# Fitting a nanobody to CasB/Cse2

How can a nanobody cover a surface where greasy side chains sit beside polar and charged ones? Burying nonpolar atoms is usually favorable, but a polar group that loses its water needs a new partner, and everything has to fit. That is the problem posed by this largely helical site on CasB/Cse2, a type I-E CRISPR-associated protein from an unclassified Variovorax.

Target, possibly a single domain: MTPPNPSLSAANIVVSAIFALKASRNPEYFRLRRGSEALHAMFEPTFPQTRQALSAAGHRVRDENLACALLLLPHVGQGKASLGQALGDKKHPYSALRFQQLVTAEGPEELFTHVHRAIRFVEGQVSPFSIADLALNWTEGYADVLRKRLVADYHSVKLTAA

Starting nanobody: QVQLQESGGGLEQPGGSLRLSCATSGVTYTILVIGWYRQAPGKQRELVATFGAVLGANYADFVEGRFTISRDNAKNTVYLQMNGLRPEDTAVYYCHAFASDPGDYSFDEYWGQGTQVTVSS

Computed backbone of the complex, before any changes:
């Protein structure tokens, strides 16, 4: 029997968890928004629940990357641009130095610091799926793919504005 | 784009039951959170229940265990079983969803047209 819907992506799962907390005004949402370290996310009931949902859907996500996503997403609104596109905005671009620091981050803990700052710069006006994808997949085996995408998006938005 | 069609509203007596349905369509979308809101005359729209893939069902306090939200993925339909109806449950009930569009980097909110529930006093 073919399922009626495609499997949920890892980004969809994590974003749906945070938005459900926000919609219900769950205190976990506000505690995650205040957190800055992986343990802050790992102590919340949403962490094992989300980890289980990811595993059930066939996604393997490291705990520190999941924590990074759960800590960042409460700061994100309903923007449609990727992070690279939002930071490369023609009128108010993110500084090249700060962008370089973000792109060269090693590991999800350093990534959190720089992406958190970047989200504040764009006042949360960035796609939550872009943020989730970045956080969940910032690993030694894949981060360079994301770095190249960030750089291409940053320059593409800047080059297309007239 | 996502379309939400509610059905199942109507007139009922206090203590009665109704089952609301919300059929979802749009083969290229993913539902992230779906649920029910209601709006009584002269009042603001308020959350009744939500359903999400990770956290399951959540209910407003006024539900007091009388309503149950459920999902049938094979039919792309979400239900609100309403038992123990009271006159104060009289309202238009709206299906609401956060759904992602094709392309993975955007989402929007979608609302149905609403279905009237009337509980006689």
């Amino acid at each position: 029997m073919t399922p009626p819907n495609p499997s949920l992506s890892a980004a969809n799962i994590v974003v749906s968890a945070i938005f459900a907390l926000k919609a219900s005004r769950n205190p976990e949402y506000f505690r995650l928004r205040r957190g800055s370290e992986a343990l802050h996310a790992m102590f919340e009931p949403t962490f094992p629940q989300t980890r289980q949902a990811l595993s059930a859907a066939g996604h393997r996500v490291r705990d520190e990357n999941l924590a990074c996503a759960l800590l960042l997403l409460p700061h994100v609104g309903q923007g449609k641009a990727s992070l690279g596109q939002a930071l490369g905005d023609k009128k108010h671009p993110y500084s090249a130095l700060r962008f370089q620091q973000l792109v060269t981050a090693e590991g999800p803990e350093e990534l959190f610091t720089h992406v958190h700052r970047a989200i504040r710069f764009v006042e949360g006006q960035v796609s939550p799926f872009s943020i989730a994808d970045l956080a969940l997949n910032w690993t030694e085996g894949y981060a360079d793919v994301l770095r190249k995408r960030l750089v291409a998006d940053y320059h593409s938005v800047k080059l297309t504005a007239a | 784009q996502v379309q939400l069609q509610e059905s199942g509203g109507g007139l009922e007596q206090p203590g009665g039951s109704l089952r609301l349905s919300c059929a979802t369509s749009g083969v290229t979308y993913t539902i992230l959170v779906i649920g029910w809101y209601r709006q009584a005359p002269g009042k603001q729209r308020e959350l009744v229940a939500t359903f999400g893939a990770v956290l399951g069902a959540n209910y407003a306090d006024f539900v007091e265990g009388r309503f149950t939200i459920s999902r049938d993925n094979a039919k792309n339909t979400v239900y609100l079983q309403m038992n123990g109806l009271r006159p104060e449950d009289t309202a238009v009930y709206y299906c609401h969803a956060f759904a992602s569009d094709p392309g993975d980097y955007s989402f929007d909110e979608y609302w149905g047209q609403g279905t009237q529930v009337t509980v006689s006093s």

All structures and binding outcomes here are computed, not measured. Numbering runs sequentially along each chain, without an antibody numbering scheme, and mutations always refer to the binder.

Initially, the binder's CDR1 and CDR2 loops rest on the target's helices, chiefly between N12 and L21 and around T50, while CDR3 meets target F129 and K80. Each trial modifies the current lead, the best design so far.

## Trial 1: D108E

Is D108E, in CDR3, predicted to bind more or less avidly than the starting design?

Result: About equally. Aspartate and the longer glutamate both form a salt bridge with target K80, whose flexible side chain can probably accommodate either reach. The starting design remains the current lead.

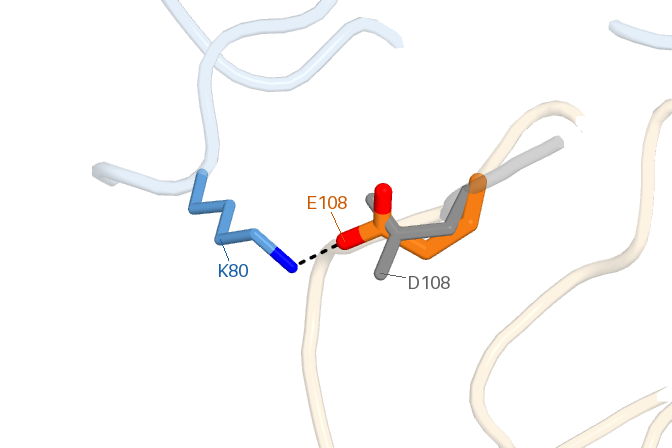
D108E beside target K80, with the old side chain in gray, the new one in orange and target residues in blue. The close-ups each come from a single predicted structure, whose polar contacts are dashed; the description keeps to bonds found in a majority of the models.

## Trial 2: T30Q

True or false: T30Q, in CDR1, leaves predicted binding about the same.

Result: False; it is worse. Threonine only grazes target L8 and N12, yet with glutamine the binder cannot be placed reliably. Such light contacts do not explain the loss. T30 stays.

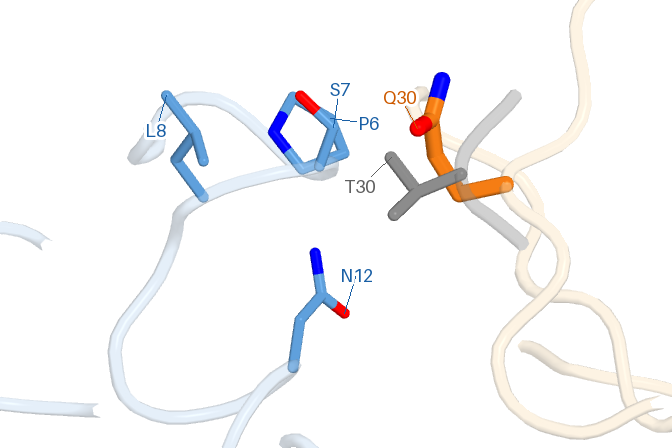
T30Q with target P6, S7, L8 and N12.

## Trial 3: V54L

If CDR2 carries V54L, does modelled binding get stronger?

Result: No, it weakens. Valine nestles among target I13, A17, T50 and A53, whereas the leucine variant has no dependable bound position. Both residues are hydrophobic, so leucine's extra length or different branching is the likely problem. V54 is kept.

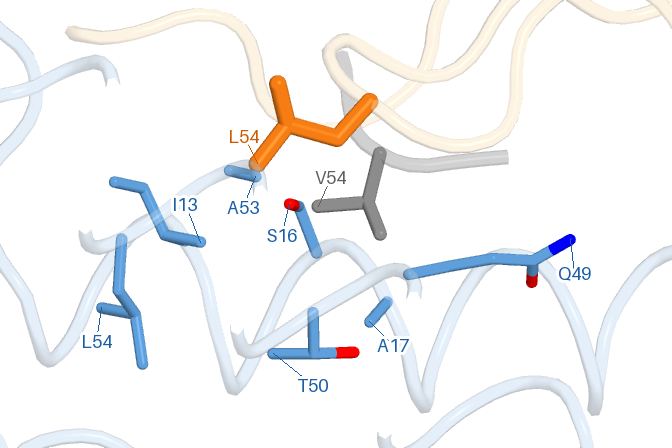
V54L laid onto the earlier design's pose, near target I13, A17, T50 and A53.

## Trial 4: L32I/D104S/S106E/D108S

Before L32I/D104S/S106E/D108S goes on an order sheet, is it expected to hurt binding?

Result: Yes, predicted binding suffers, and the docking becomes uncertain. In the current lead, L32 lies against target N12, S16 and F129, S106 and D108 engage target K80, and D104 has no consistent partner. Reshaping L32 or rearranging the charges could be responsible, but this trial cannot separate them. All are dropped.

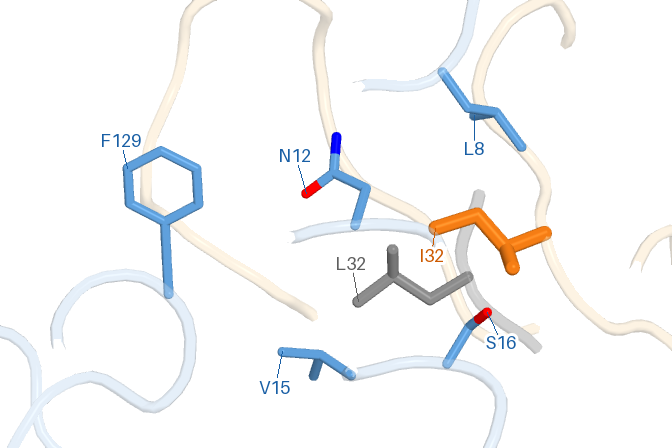
L32I with target N12, V15, S16 and F129.

## Trial 5: A53P

Is A53P, in CDR2, predicted to bind more or less avidly than the current lead?

Result: Far more avidly. The binder's alanine merely brushes target L8, while proline presses against both L8 and S16. Its ring adds nonpolar surface and restricts the backbone, which may hold the loop in a suitable shape. This variant becomes the current lead.

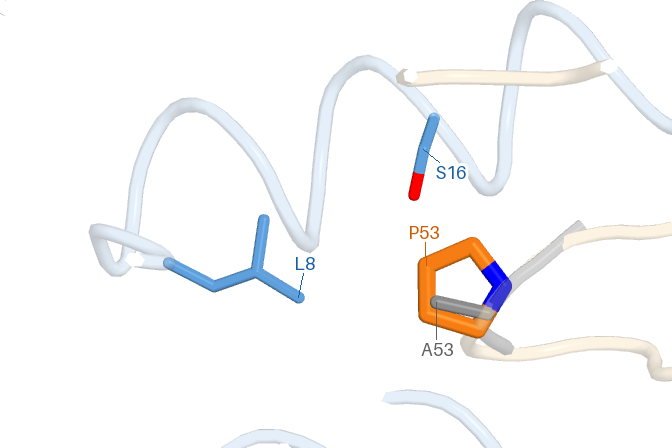
A53P with target L8 and S16.

## Trial 6: S106D

True or false: S106D, in CDR3, and the current lead are predicted to bind about equally.

Result: False; the variant binds worse. Serine rests against target K80, and aspartate keeps that contact while adding a salt bridge. The contacts alone would suggest a gain. Perhaps the pairing fails to repay the cost of stripping water from a carboxylate in an already acidic loop. S106 stays.

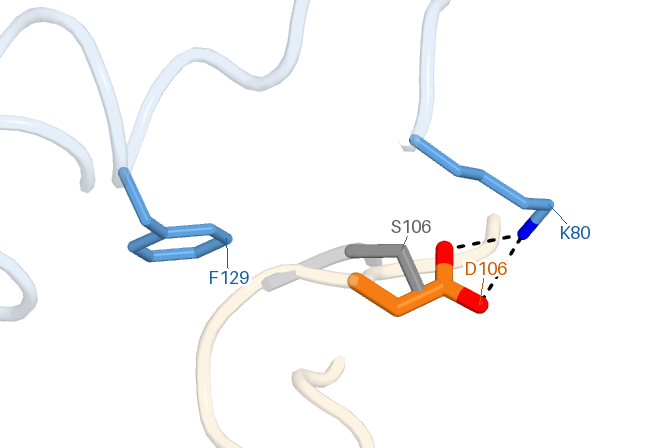
S106D with target K80 and F129.

## Trial 7: L32N/P53Y/L55V/F98S

Would L32N/P53Y/L55V/F98S, spread across all three CDRs, strengthen computed binding?

Result: No, it becomes far weaker, with no trustworthy model of the complex. In the current lead, L32 and F98 both touch target F19, P53 meets target L8 and S16, and L55 covers target A20 and L21. Turning two hydrophobic residues polar and replacing proline with bulky tyrosine are plausible causes, though none is isolated. The set is discarded.

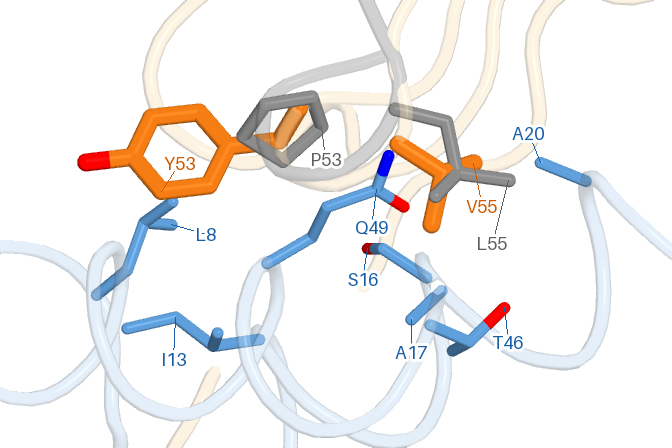
L55V and P53Y with target L8, S16, A17, A20 and Q49.

## Trial 8: V54W

Does V54W, in CDR2, hurt predicted binding?

Result: Yes, severely. Valine now sits against target I13, A17, Q49 and T50, and with tryptophan no convincing pose emerges. Together with the leucine result, this suggests a space too tight for larger side chains. Valine remains.

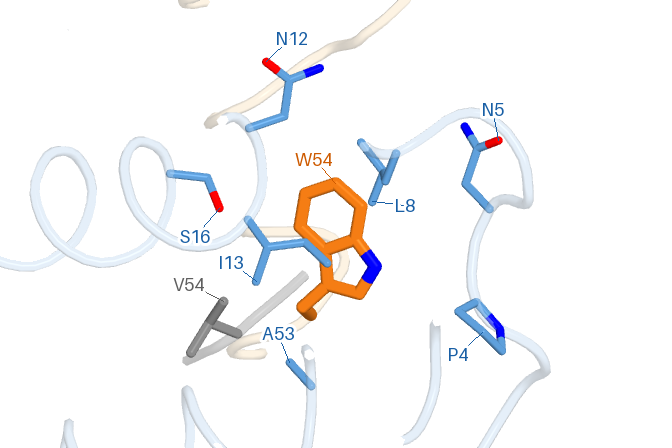
V54W laid onto the earlier design's pose, near target L8, N12, I13 and S16.

## Trial 9: P53S

Is P53S expected to bind more or less avidly than the current lead?

Result: Far less avidly. Serine only skims target L8 and S16, where proline fits closely. Elsewhere, binder V54 trades target Q49 and T50 for A53, binder L55 gains target A17, and binder Y105 loses target F129. These shifts are consistent with proline helping to position the whole interface, and it is retained.

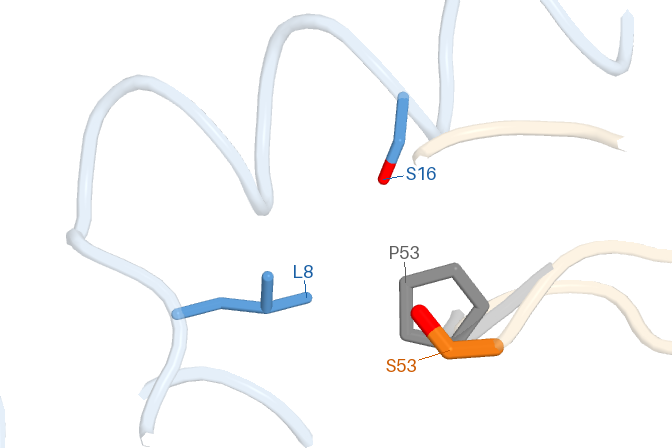
P53S with target L8 and S16.

## Trial 10: F107Y

True or false: F107Y, in CDR3, makes little difference to predicted binding.

Result: False; the variant binds better. Both rings lie against target F19, Q78, P128 and F129, so the contacts do not account for the gain. Tyrosine preserves the aromatic packing, and its hydroxyl may suit the polar surroundings of the nearby target loop. Y107 joins the current lead.

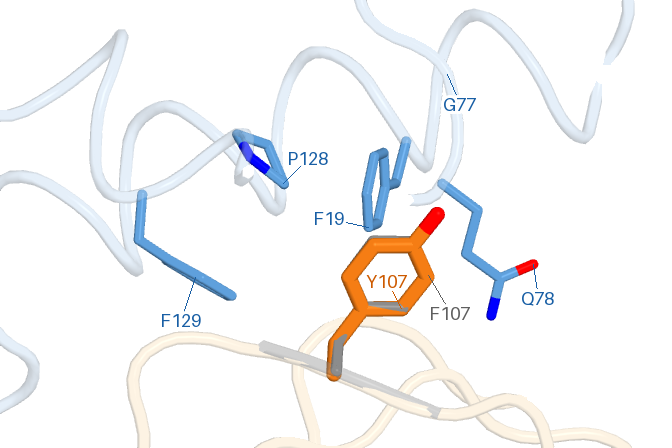
F107Y with target F19, Q78, P128 and F129.

## Trial 11: G52S

If CDR2 carries G52S, does modelled binding get stronger?

Result: Yes, it does. Glycine has no lasting contact, whereas serine forms a hydrogen bond to target S16. Binder L55 also picks up target A17, although binder P53 and V54 let go of target S16 and Q49, respectively. Giving the target's serine a compact polar partner probably outweighs those losses. S52 is carried forward.

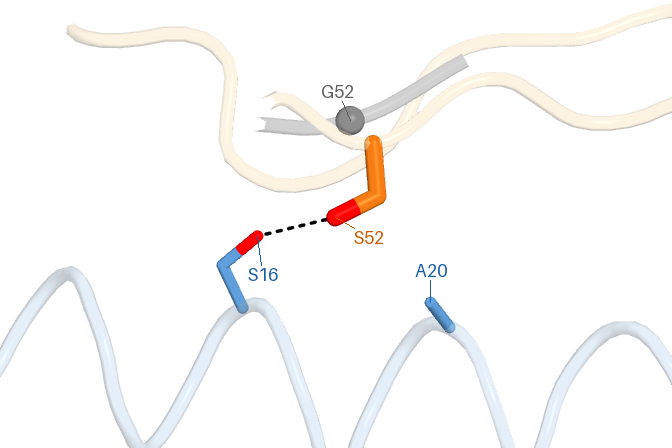
G52S with target S16 and A20.

## Trial 12: V33T/S100E/Y105F/S106G

Is V33T/S100E/Y105F/S106G, in CDR1 and CDR3, expected to hurt binding?

Result: Yes, predicted binding suffers badly. F105 keeps the ring's packing but loses tyrosine's hydrogen bond to target D133. G106 gives up serine's hydrogen bond to the target G79 backbone and hardly reaches K80. T33 still touches target F19 and A20, but puts a hydroxyl by these nonpolar residues.

There are gains too: E100 stays on target F129 and hydrogen-bonds to N12, and binder D108 regains its salt bridge with target K80. The losses apparently dominate, but no single mutation can be blamed. None is kept.

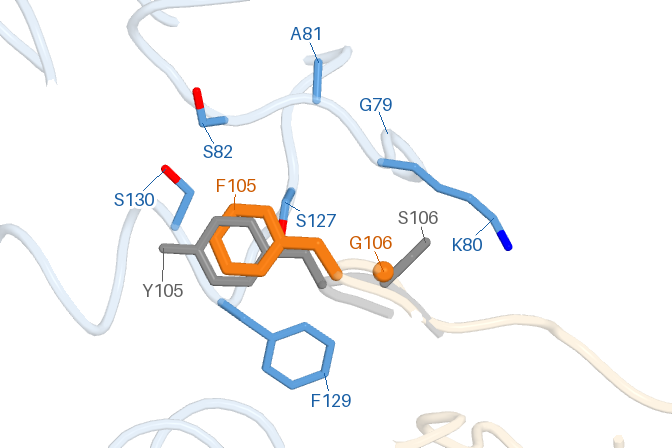
Y105F and S106G with target G79, K80, S127, F129 and S130.

## Trial 13: S100G

Is S100G, in CDR3, predicted to bind more or less avidly than the current lead?

Result: Less avidly. Serine leans on target F129, and glycine has no side chain to maintain that contact. Added backbone flexibility may also contribute. S100 stays.

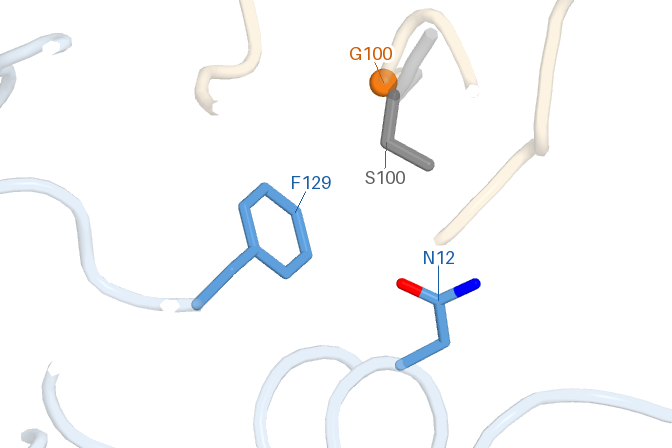
S100G with target N12 and F129.

## Trial 14: L55V

True or false: L55V, in CDR2, leaves predicted binding about the same.

Result: True. The shorter valine keeps target A17 and Q49 but no longer reaches A20 and L21. Meanwhile, binder V33 gains target S16 and binder L32 loses target F19. Leucine's extra reach seems dispensable, but with no clear gain the current lead is unchanged.

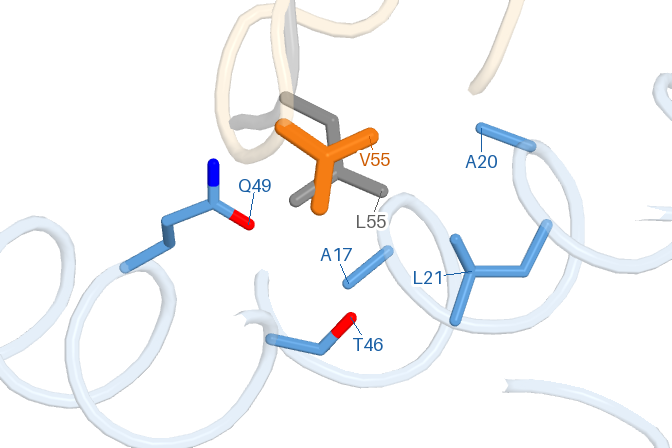
L55V with target A17, A20, L21 and Q49.

## Trial 15: V33I

Would V33I, in CDR1, strengthen computed binding?

Result: No, it weakens. Isoleucine touches target F19 and A20 just as valine does. Farther away, the salt bridge to target K80 passes from binder D104 to D108, and binder Y107 loses target Q78. The added bulk may nudge the binder's position in this background. The current lead keeps valine.

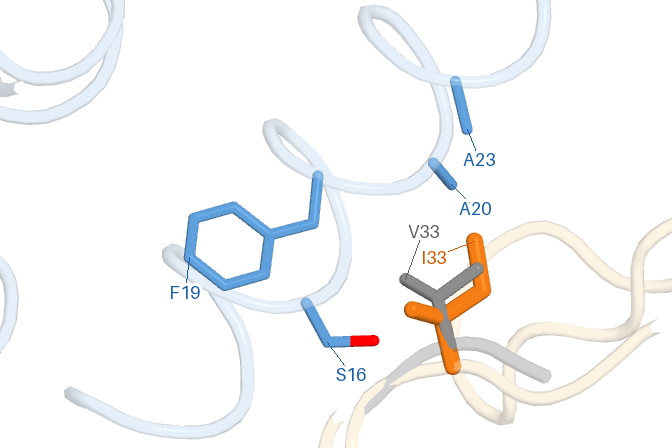
V33I with target S16, F19 and A20.

## Trial 16: V33I/I34T/L55V/P102N

Is V33I/I34T/L55V/P102N, which alters all three CDRs, expected to hurt binding?

Result: No, it is predicted to help. I33 adds target S16 to F19 and A20, while V55 again keeps only target A17 and Q49. Position 34 has no persistent contact before or after, and N102 just grazes target N12, where proline had no stable partner.

Elsewhere, binder N58 gains a hydrogen bond to target N26, and binder F98 gains target V15 and F129. Binder L32 loses target F19, while binder D104 and S106 release target K80.

Alone, V33I is unfavorable and L55V neutral in the predictions. The shorter V55 might make room for I33, or the other mutations might adjust the loops, so credit belongs to the combination. It becomes the current lead.

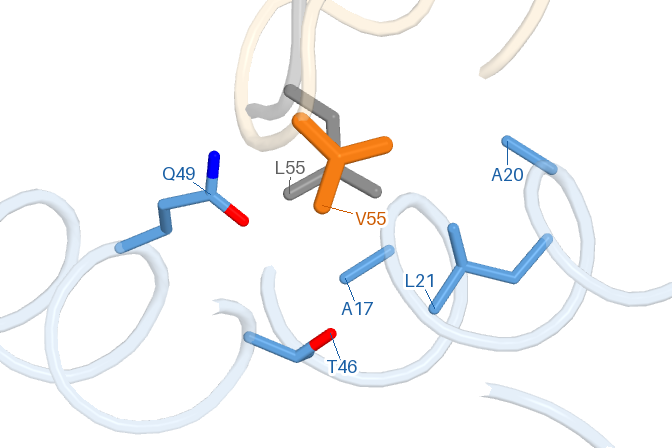
L55V with target A17, A20, L21 and Q49.

## The final design

The best design overall carries V33I/I34T/G52S/A53P/L55V/P102N/F107Y. It is predicted to bind far better than the start, with a confidently modelled interface.

Final nanobody: QVQLQESGGGLEQPGGSLRLSCATSGVTYTILITGWYRQAPGKQRELVATFSPVVGANYADFVEGRFTISRDNAKNTVYLQMNGLRPEDTAVYYCHAFASDNGDYSYDEYWGQGTQVTVSS

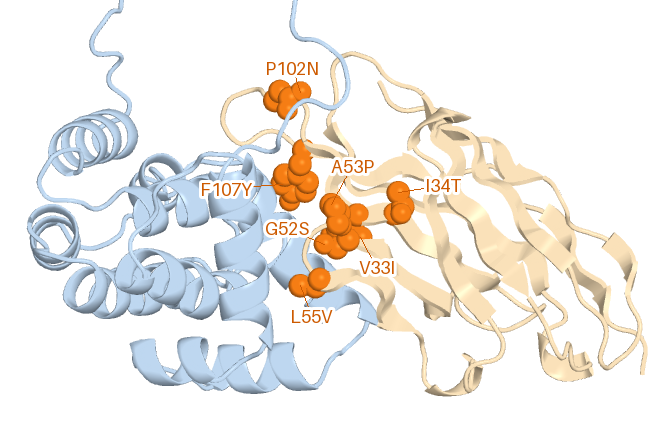
The whole final complex, with the target pale blue, the binder pale orange and side chains that differ from the start as orange spheres.

## What this target wants from a binder

Along the target's helices, the predictions favor closely fitted nonpolar side chains: binder L32 by target N12, S16 and F129, I33 over target F19 and A20, and V54 among target I13, A17, T50 and A53. Binder position 53 favors proline, although it has no clear contact in the final model, and position 52 favors serine as a partner for target S16. Position 55 accepts leucine or valine.

Around target F129, the favored design places aromatic F98, Y105 and Y107, together with the small S100. Polar contacts complete the interface: binder Y105 hydrogen-bonds to target S127, D133 and R149, Y107 to target G79 and K80, and N58 to target N26. An acidic residue at binder position 108 pairs with target K80.

The predictions argue against larger residues at binder position 54, serine at 53, glutamine at 30, glycine at 100 and aspartate at 106, despite its salt bridge. They favor isoleucine at 33 only alongside its accompanying mutations, so a side chain is best judged together with the rest of the design.